An arginine on a helix of the Hyphomonadaceae excisionase is the most distinctive residue of this binding site: the starting antibody Fv meets it with both acidic side chains and an aromatic ring.

The target sequence, which may be one domain of the protein: MNTMTNNSQSTDSKLRPAFATIKDWVTISGISRSKTYELLNIGDLKAVRVGGRTLIDVEAGLDWLGQQPQWNGKS

The starting design: VH: EVQLVESGGGLVQPGGSLRLSCATSGFTSSSYFMSWVRQAPGKGLVWIGEVLNDNSILNYTPSLKDQFTISRDNAKNTLYLQMNSLRAEDTAVYYCTRQRNSDGRNDDDALEYWGQGTLVTVSS VL: DIQMTQSPSSLSASVGDRVTITCRASQDISGYLNWYQQKPGKAPKLLIYYADTLESGVPSRFSGSGSGTDFTFTISSLQPEDIATYYCQQTYDDPYTFGQGTKLEIK

Predicted starting complex, target first:
């Protein structure tokens, strides 16, 4: 956990967690809950289970996103 | 028109089993997550669990997981709740529900459509 | 499990009154809070999703607000047909738990 010098302005929309619940991962990544589970099932996203909760490895997930095909903006 | 119609409720003895069905219409079944919710007489709502687009992902209230199994048959537009080892405290009206899908920004999973419910009475 | 606590458990109000019901989550649920109305003998009906968004067809006298742990449901001008029990529900993390309900009566 990062300790920040504290301020309560809009940047408190939160620190990026190292592991995220499914809903937080949806917010971080923009990938829907349905697609997130699909990606977990095929192994493209990594997660752990702690006490029955699924927690997404955010760094690994964002790295996977960075490897996806780039948008092809032909003009 | 979206419709959800539960069936299969009735009187069952403690220790017994029952399978509830929920017939769906008016939407593409595989496009939506679905849930079961129950309500004991005079009591509040209890979320039982959900099944995603197909049967690959099932989430349950932990205390109910060993007793109830949710499944769906999208070809038949039907959602199921298999209930086992029933006890008096399982007496309730059981509702099937269809969750909202989001456009990928927020999966709020609110329970947008509800059937009218089917009563299960567990009594000796 | 995330516990949802509604206040009050019951209330009576007159037609035209502003009615406020609160819901508190045992942990931060962001905006994943929904409100349902259940009239006697009927299935629940979704009124508000994601804290403040009205479901299609729901009268504008109903509103919601809040984020994090504290949420408010308001009826700006109570109508006779609003007799019901109201439930909040979090959908941040499974199990998707409900509040205990608030029974609303008309004086």
């Amino acid at each position: 956990m990062n300790t920040m010098t504290n301020n309560s302005q809009s940047t408190d929309s939160k620190l990026r967690p190292a592991f995220a619940t499914i809903k937080d991962w949806v917010t971080i990544s923009g990938i829907s809950r349905s697609k997130t589970y699909e990606l977990l099932n095929i192994g493209d996203l990594k997660a752990v289970r702690v006490g029955g909760r699924t927690l997404i490895d955010v760094e690994a997930g964002l790295d996977w996103l960075g490897q996806q095909p780039q948008w092809n903006g032909k003009s | 028109e979206v419709q959800l119609v539960e069936s299969g409720g009735g009187l069952v003895q403690p220790g017994g089993s029952l399978r509830l069905s929920c017939a769906t219409s008016g939407f593409t079944s595989s496009s939506y997550f679905m849930s079961w919710v129950r309500q004991a007489p005079g009591k509040g709502l209890v979320w039982i669990g959900e099944v995603l687009n197909d049967n690959s992902i099932l989430n349950y209230t932990p205390s109910l997981k060993d007793q109830f199994t949710i499944s769906r048959d999208n070809a038949k537009n039907t959602l199921y709740l298999q209930m086992n080892s029933l006890r008096a405290e399982d007496t309730a009206v059981y509702y099937c529900t269809r969750q909202r899908n989001s456009d990928g920004r927020n999966d709020d999973d609110a329970l947008e459509y509800w059937g009218q419910g089917t009563l299960v009475t567990v009594s000796s | 499990d995330i516990q949802m606590t509604q206040s009050p458990s019951s209330l009576s109000a007159s037609v035209g009154d502003r009615v406020t019901i609160t819901c508190r989550a045992s942990q931060d649920i962001s905006g994943y809070l929904n409100w349902y109305q259940q009239k006697p003998g009927k299935a629940p009906k979704l009124l508000i999703y994601y804290a403040d968004t009205l479901e299609s067809g729901v009268p504008s006298r109903f509103s919601g607000s809040g984020s994090g742990t504290d949420f408010t449901f308001t009826i700006s001008s109570l109508q006779p047909e609003d007799i019901a029990t109201y439930y909040c529900q979090q959908t941040y993390d499974d199990p998707y738990t409900f509040g205990q309900g608030t029974k609303l009566e008309i004086k």

Every structure and binding outcome here is a computational estimate, and none has been measured. Binder residues are marked VH or VL, and unmarked residues belong to the target. Numbering runs sequentially along each chain.

That arginine, Arg33, starts out in salt bridges with VH Glu50 and VH Asp109, with VH Phe33 alongside. CDR-H2 covers the helical residues Ser34 and Tyr37, while VL reaches Thr21, Lys23, Asp24 and Arg53.

After VH Leu52His and VH Asp107Ala, does the Fv bind the target more or less avidly?

Prediction: More avidly, it seems, and this mutant becomes the best design so far. In CDR-H2, VH His52 rests against Ser34, whereas the leucine lay against Tyr37. In CDR-H3, VH Ala107 keeps its backbone hydrogen bond to Lys23 but gives up Ser32 and Arg33. Hydrogen bonds appear from VH Asn53 to Glu38 and from the VH Ser56 backbone to Asn41, and VH Ile57 reaches Ser34. CDR-H2 may be better seated, though neither mutation can be credited alone.

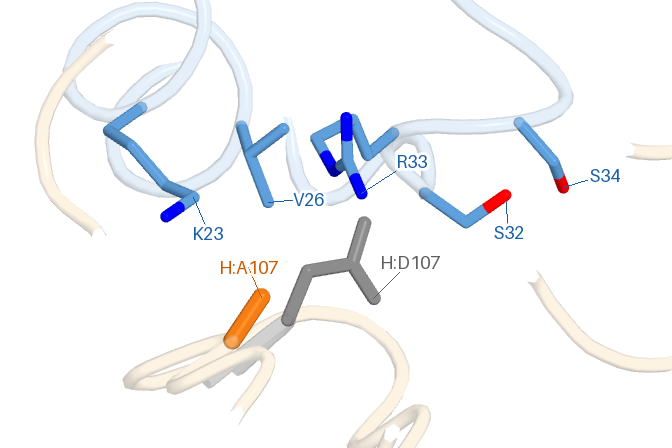
VH Asp107Ala, with the old side chain gray, the new one orange, and target residues including Lys23, Ser32 and Arg33 blue. These views use one predicted model apiece and draw its polar contacts as dashes; the text counts only contacts that most of the models share.

Should VH Ile57Val with VH Asp108Pro be considered a gain-of-binding mutant?

Prediction: No, it loses binding. The shorter valine keeps Tyr37 but no longer reaches Ser34, and the bond from VH Asn53 to Glu38 goes. In CDR-H3, proline loses the aspartate's faint contact with Lys23 and may constrain the loop. Either mutation could be responsible.

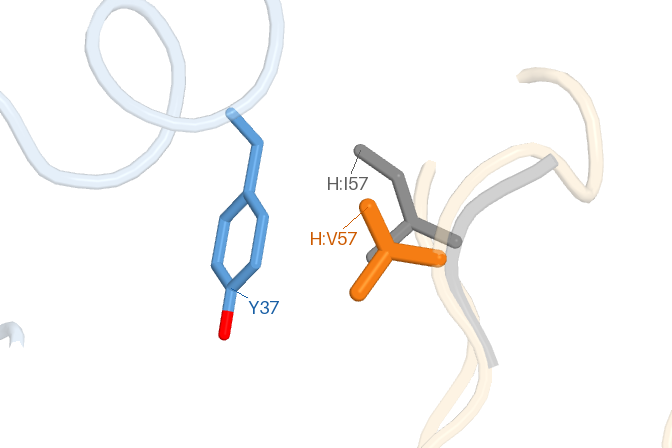
VH Ile57Val beside Tyr37, with the old binder laid onto the new pose.

Is the VL Tyr92Phe mutant a stronger binder?

Prediction: No, it is far weaker. This CDR-L3 tyrosine hydrogen-bonds to Thr21 and Asp24 and lies against Thr21 and Lys23. The mutant cannot be placed reliably on the target, so its contacts are unknown, but the missing hydroxyl is the natural suspect.

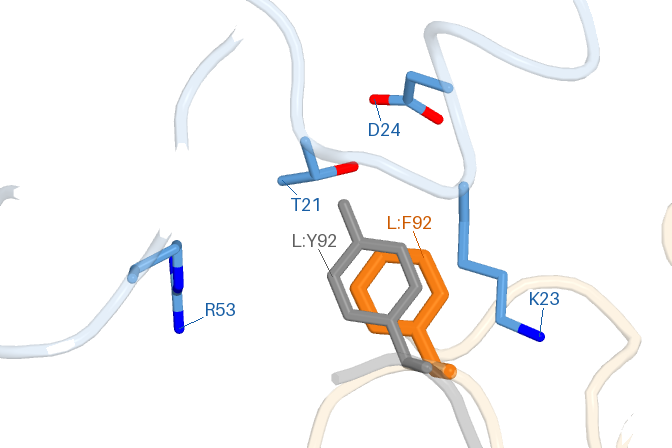
VL Tyr92Phe with Thr21, Lys23, Asp24 and Arg53.

Gain, loss or no change from VH Asp109Glu?

Prediction: A large loss. This CDR-H3 acid still forms salt bridges with Lys23 and Arg33, and even adds packing against Arg33. Elsewhere, however, the hydrogen bonds to Glu38, Asn41 and Thr21 disappear. Accommodating the extra methylene may shift the Fv enough to break them.

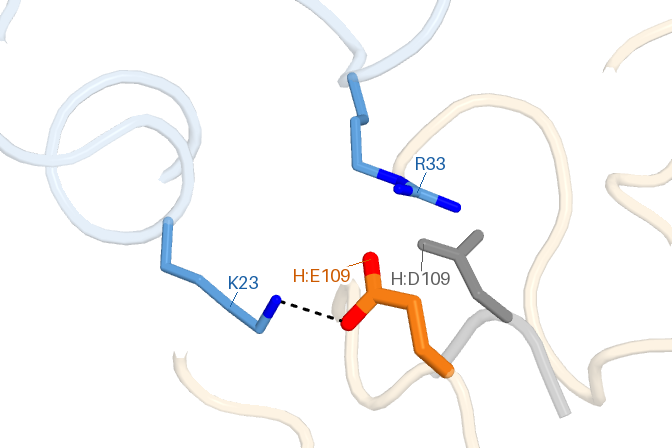
VH Asp109Glu with Lys23 and Arg33.

How would you describe the impact of VH Phe33Met on binding?

Prediction: Strongly negative, most likely. The CDR-H1 phenylalanine spans Arg33, Ser34 and Tyr37, while methionine misses Tyr37. VH His52 moves from Ser34 to Tyr37, and the CDR-H2 bonds to Glu38 and Asn41 are lost. A broad, rigid ring probably braces against this helix better than a flexible chain.

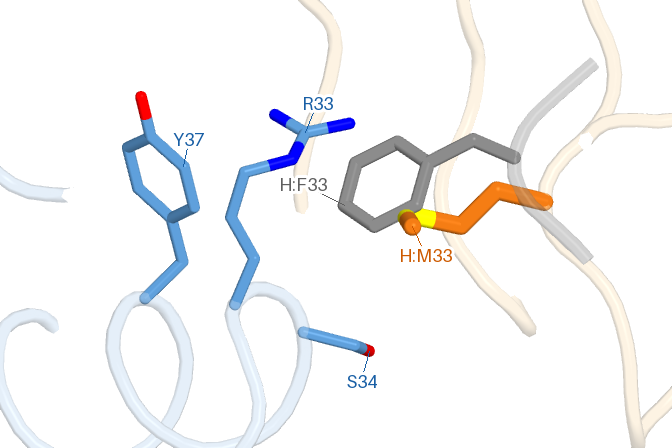
VH Phe33Met with Arg33, Ser34 and Tyr37.

After VH Ile57Thr and VH Gly104Ala, is the target bound more or less avidly?

Prediction: Far less avidly, it seems. No dependable model of the complex emerges. Threonine puts a hydroxyl where isoleucine lay against Ser34 and Tyr37, and alanine may restrict CDR-H3 where glycine only brushed Val26. The two effects cannot be separated.

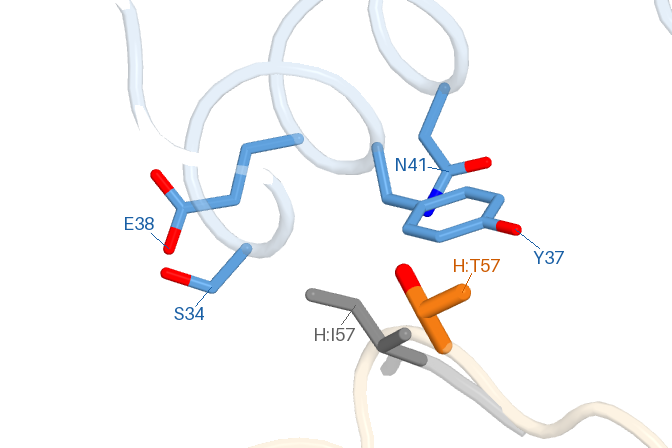
VH Ile57Thr laid onto the earlier design's pose, with Ser34, Tyr37, Glu38 and Asn41.

Does VL Tyr96Phe count as a gain-of-binding mutation?

Prediction: No, it is about neutral, and the tyrosine stays. This CDR-L3 residue only grazes Lys23 and Arg33, while phenylalanine settles against Arg33. The hydroxyl appears to contribute little in this design.

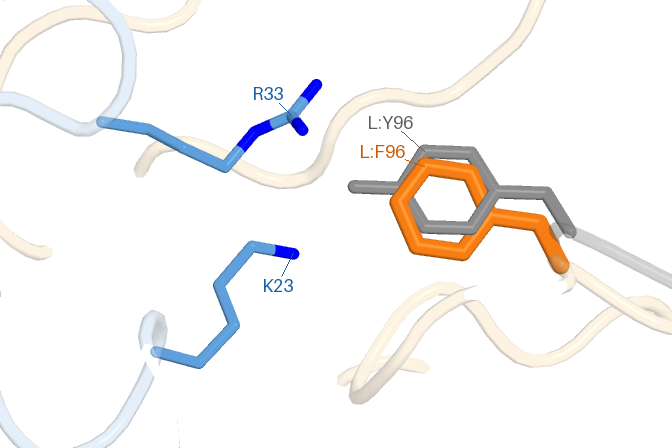
VL Tyr96Phe with Lys23 and Arg33.

Does VH Ile57His make a stronger binder?

Prediction: No, a much weaker one. Histidine keeps Tyr37 but loses Ser34, and its neighbours rearrange: VH His52 swaps Ser34 for Tyr37, VH Asn53 bonds to Ser34 instead of Glu38, and VH Phe33 leaves Tyr37. Isoleucine's nonpolar, branched shape seems to fit here, which is also consistent with the valine and threonine mutants.

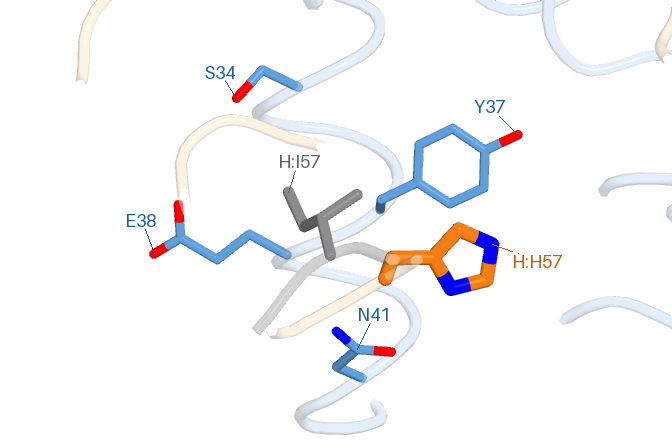
VH Ile57His with Ser34, Tyr37, Glu38 and Asn41.

Is VH Glu50Phe a gain, a loss or no change?

Prediction: A large loss. The mutation removes the CDR-H2 acid that pairs with Arg33, and the mutant has no trustworthy bound structure. Aromatic rings can stack on arginine, but here that apparently cannot replace a salt bridge.

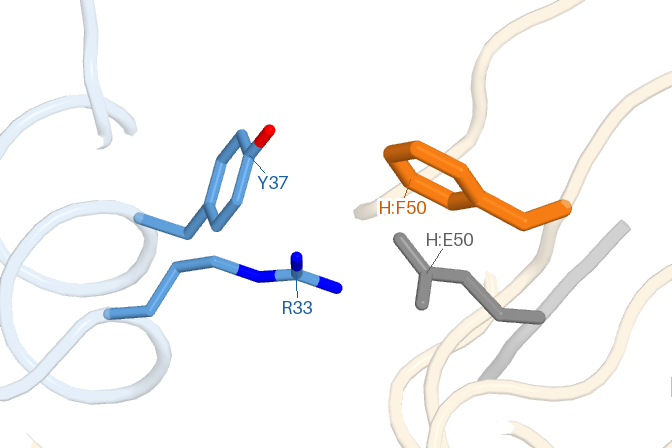
VH Glu50Phe with Arg33 and Tyr37.

What impact does VH Glu50Tyr have on binding?

Prediction: Most likely a strongly negative one. Again the Fv cannot be positioned with confidence. Tyrosine offers a hydroxyl but no negative charge for Arg33, so both aromatic mutants may suffer from lost charge, added bulk or both.

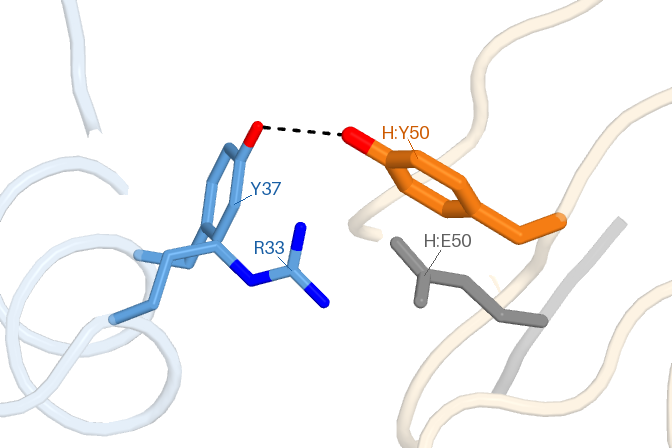
VH Glu50Tyr with Arg33 and Tyr37.

After VL Pro95Trp, does the Fv bind more or less avidly?

Prediction: More avidly, it seems, making this the best design so far. Proline has no lasting contact with the target, whereas tryptophan lies against Gly52 and Arg53. Next to it in CDR-L3, VL Asp94 gains a hydrogen bond to the Thr54 backbone. Meanwhile VH Asp108 takes over the Arg33 salt bridge from VH Asp109, and VH Ile57 loses Ser34. The flat indole plausibly suits the surface offered by a glycine and a long arginine side chain.

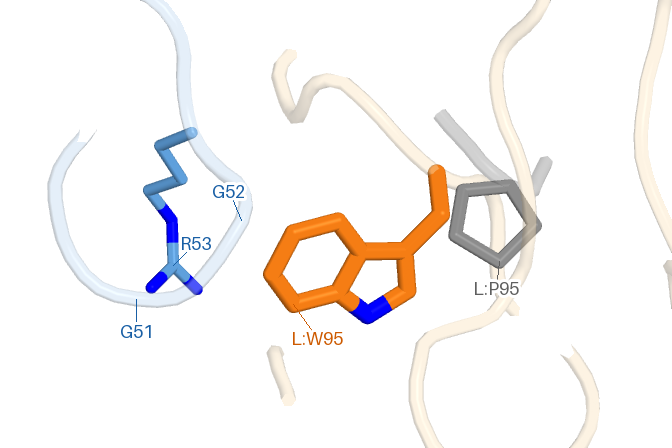
VL Pro95Trp with Gly51, Gly52 and Arg53.

Should VL Asp94Val be considered a gain-of-binding mutation?

Prediction: No, it loses a great deal of binding. Valine touches Arg53 but gives up the hydrogen bond to the Thr54 backbone. A nonpolar contact is probably a poor trade for an acid beside this positively charged patch.

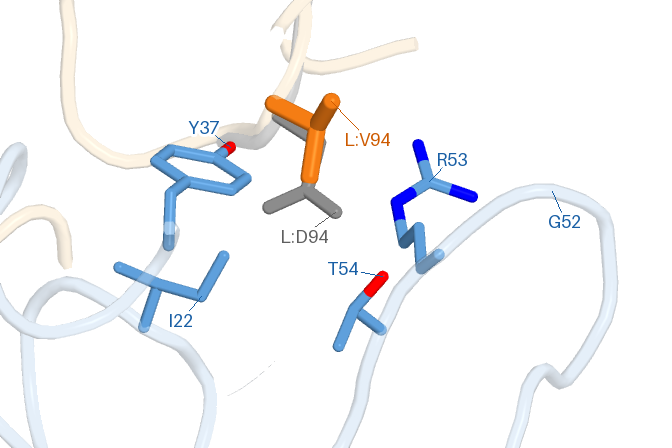
VL Asp94Val with Ile22, Arg53 and Thr54.

With VL Trp95 in place, is the VL Tyr92Phe mutant a stronger binder?

Prediction: No, it is weaker. Phenylalanine loses the hydrogen bonds to Thr21 and Asp24, and close packing fades to glancing contact with Thr21, Lys23 and Arg53. This suggests that the hydroxyl also holds the ring in position.

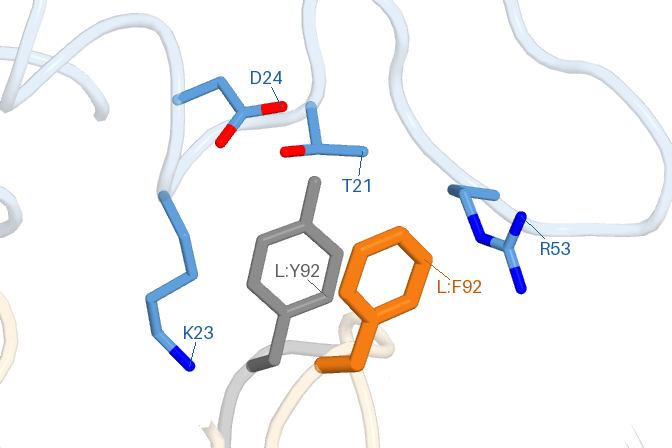
VL Tyr92Phe near Thr21, Lys23, Asp24 and Arg53.

Gain, loss or no change from VL Tyr32Asp with VL Tyr96Ile?

Prediction: A large loss. In the best design so far, VL Tyr32 of CDR-L1 rests on Lys23, and VL Tyr96 now hydrogen-bonds to Arg33. An aspartate near a lysine looks attractive, but with both rings removed no reliable complex is found, and the blame cannot be assigned to either mutation.

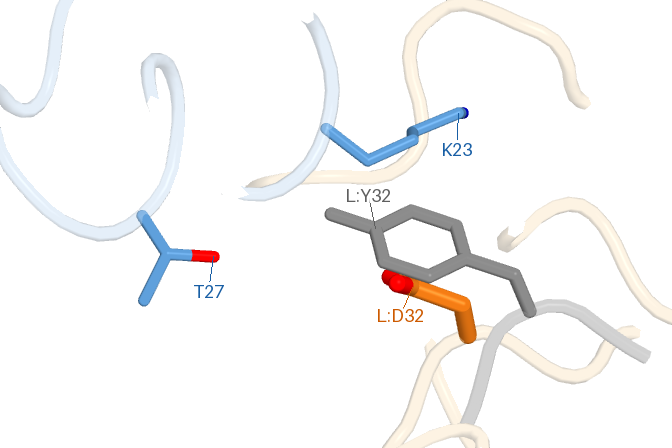
VL Tyr32Asp with Lys23 and Thr27.

How would you describe the combined impact of VH Asp108Ile and VL Asp94Trp?

Prediction: Strongly negative, most likely. VL Trp94 keeps the Thr54 backbone bond and spreads over Ile22, Tyr37, Leu40, Thr54 and Ile56, but VL Trp95 loses Arg53. VH Ile108 only skims Lys23, and its former salt bridge with Arg33 returns to VH Asp109. Removing two acids near a basic surface may outweigh the new packing, though their separate effects are unknown.

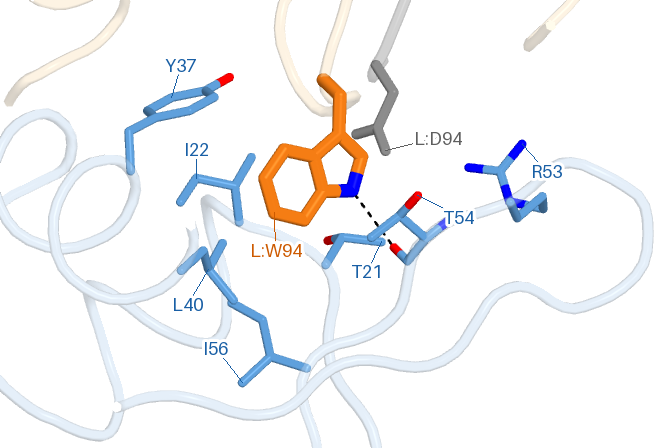
VL Asp94Trp with Ile22, Tyr37, Leu40, Thr54 and Ile56.

After VL Asp94Glu, does the Fv hold the target more or less avidly?

Prediction: More avidly, it seems, and the mutation joins the best design so far. Glutamate keeps the Thr54 backbone bond, adds a hydrogen bond to the Thr54 side chain and forms a salt bridge with Arg49. It also lies against Ile22, Arg53 and Thr54, while VH Ile57 regains Ser34. The extra methylene probably carries the charge to partners that aspartate cannot reach.

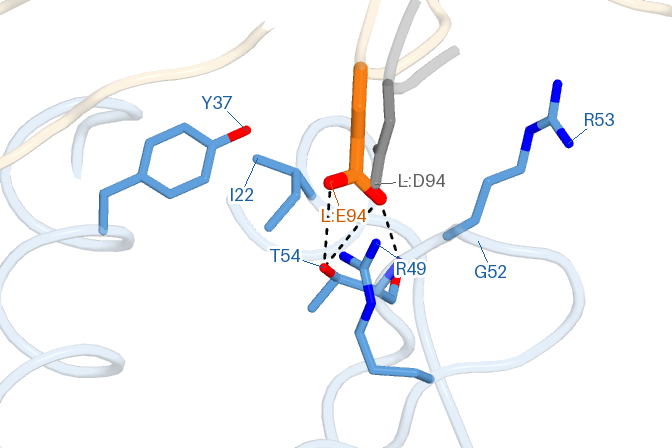
VL Asp94Glu with Ile22, Arg49, Arg53 and Thr54.

Is the VL Thr91Glu mutant a stronger binder?

Prediction: No, it binds about as well, and the threonine stays. This CDR-L3 position keeps its backbone hydrogen bond to Lys23 and adds a salt bridge to it. VL Trp95 picks up Gly52, and VL Glu94 gains a hydrogen bond to Tyr37 but loses its bridge to Arg49. The gains and the loss may simply cancel.

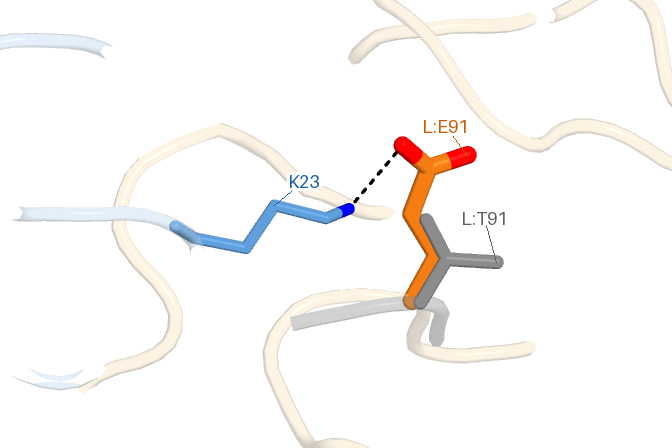
VL Thr91Glu with Lys23.

The best design overall carries VH Leu52His, VH Asp107Ala, VL Asp94Glu and VL Pro95Trp. It is predicted to bind far better than the start, and its interface is modelled with confidence.

Its sequence: VH: EVQLVESGGGLVQPGGSLRLSCATSGFTSSSYFMSWVRQAPGKGLVWIGEVHNDNSILNYTPSLKDQFTISRDNAKNTLYLQMNSLRAEDTAVYYCTRQRNSDGRNADDALEYWGQGTLVTVSS VL: DIQMTQSPSSLSASVGDRVTITCRASQDISGYLNWYQQKPGKAPKLLIYYADTLESGVPSRFSGSGSGTDFTFTISSLQPEDIATYYCQQTYDEWYTFGQGTKLEIK

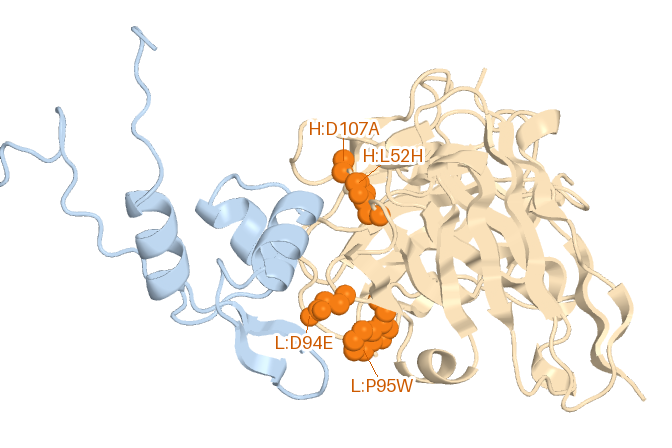
The final complex, with the target pale blue, the binder pale orange and the side chains that differ from the start as orange spheres.

Against this target, the predictions favor acids of a particular length facing the basic residues: VH Glu50 and VH Asp108 at Arg33, VH Asp109 at Lys23, VL Asp93 at Arg53 and VL Glu94 at Arg49. Length has to be judged locally, since changing aspartate to glutamate helps at VL 94 and hurts badly at VH 109.

Around those charges, they favor VH Phe33 and VH Ile57 against the helix bearing Ser34 and Tyr37, a tryptophan at VL 95 against Arg53, and a tyrosine at VL 92 whose hydroxyl can serve Thr21 and Asp24. VH His52 and VH Ala107 are favored as a pair, and come with CDR-H2 hydrogen bonds to Glu38 and Asn41.

The predictions argue against aromatic rings at VH 50, methionine at VH 33, histidine at VH 57, phenylalanine at VL 92, and trading the VL 94 acid for a nonpolar side chain. They also caution against judging a mutation by its own contacts alone, because a side chain can gain a partner while its neighbours lose theirs.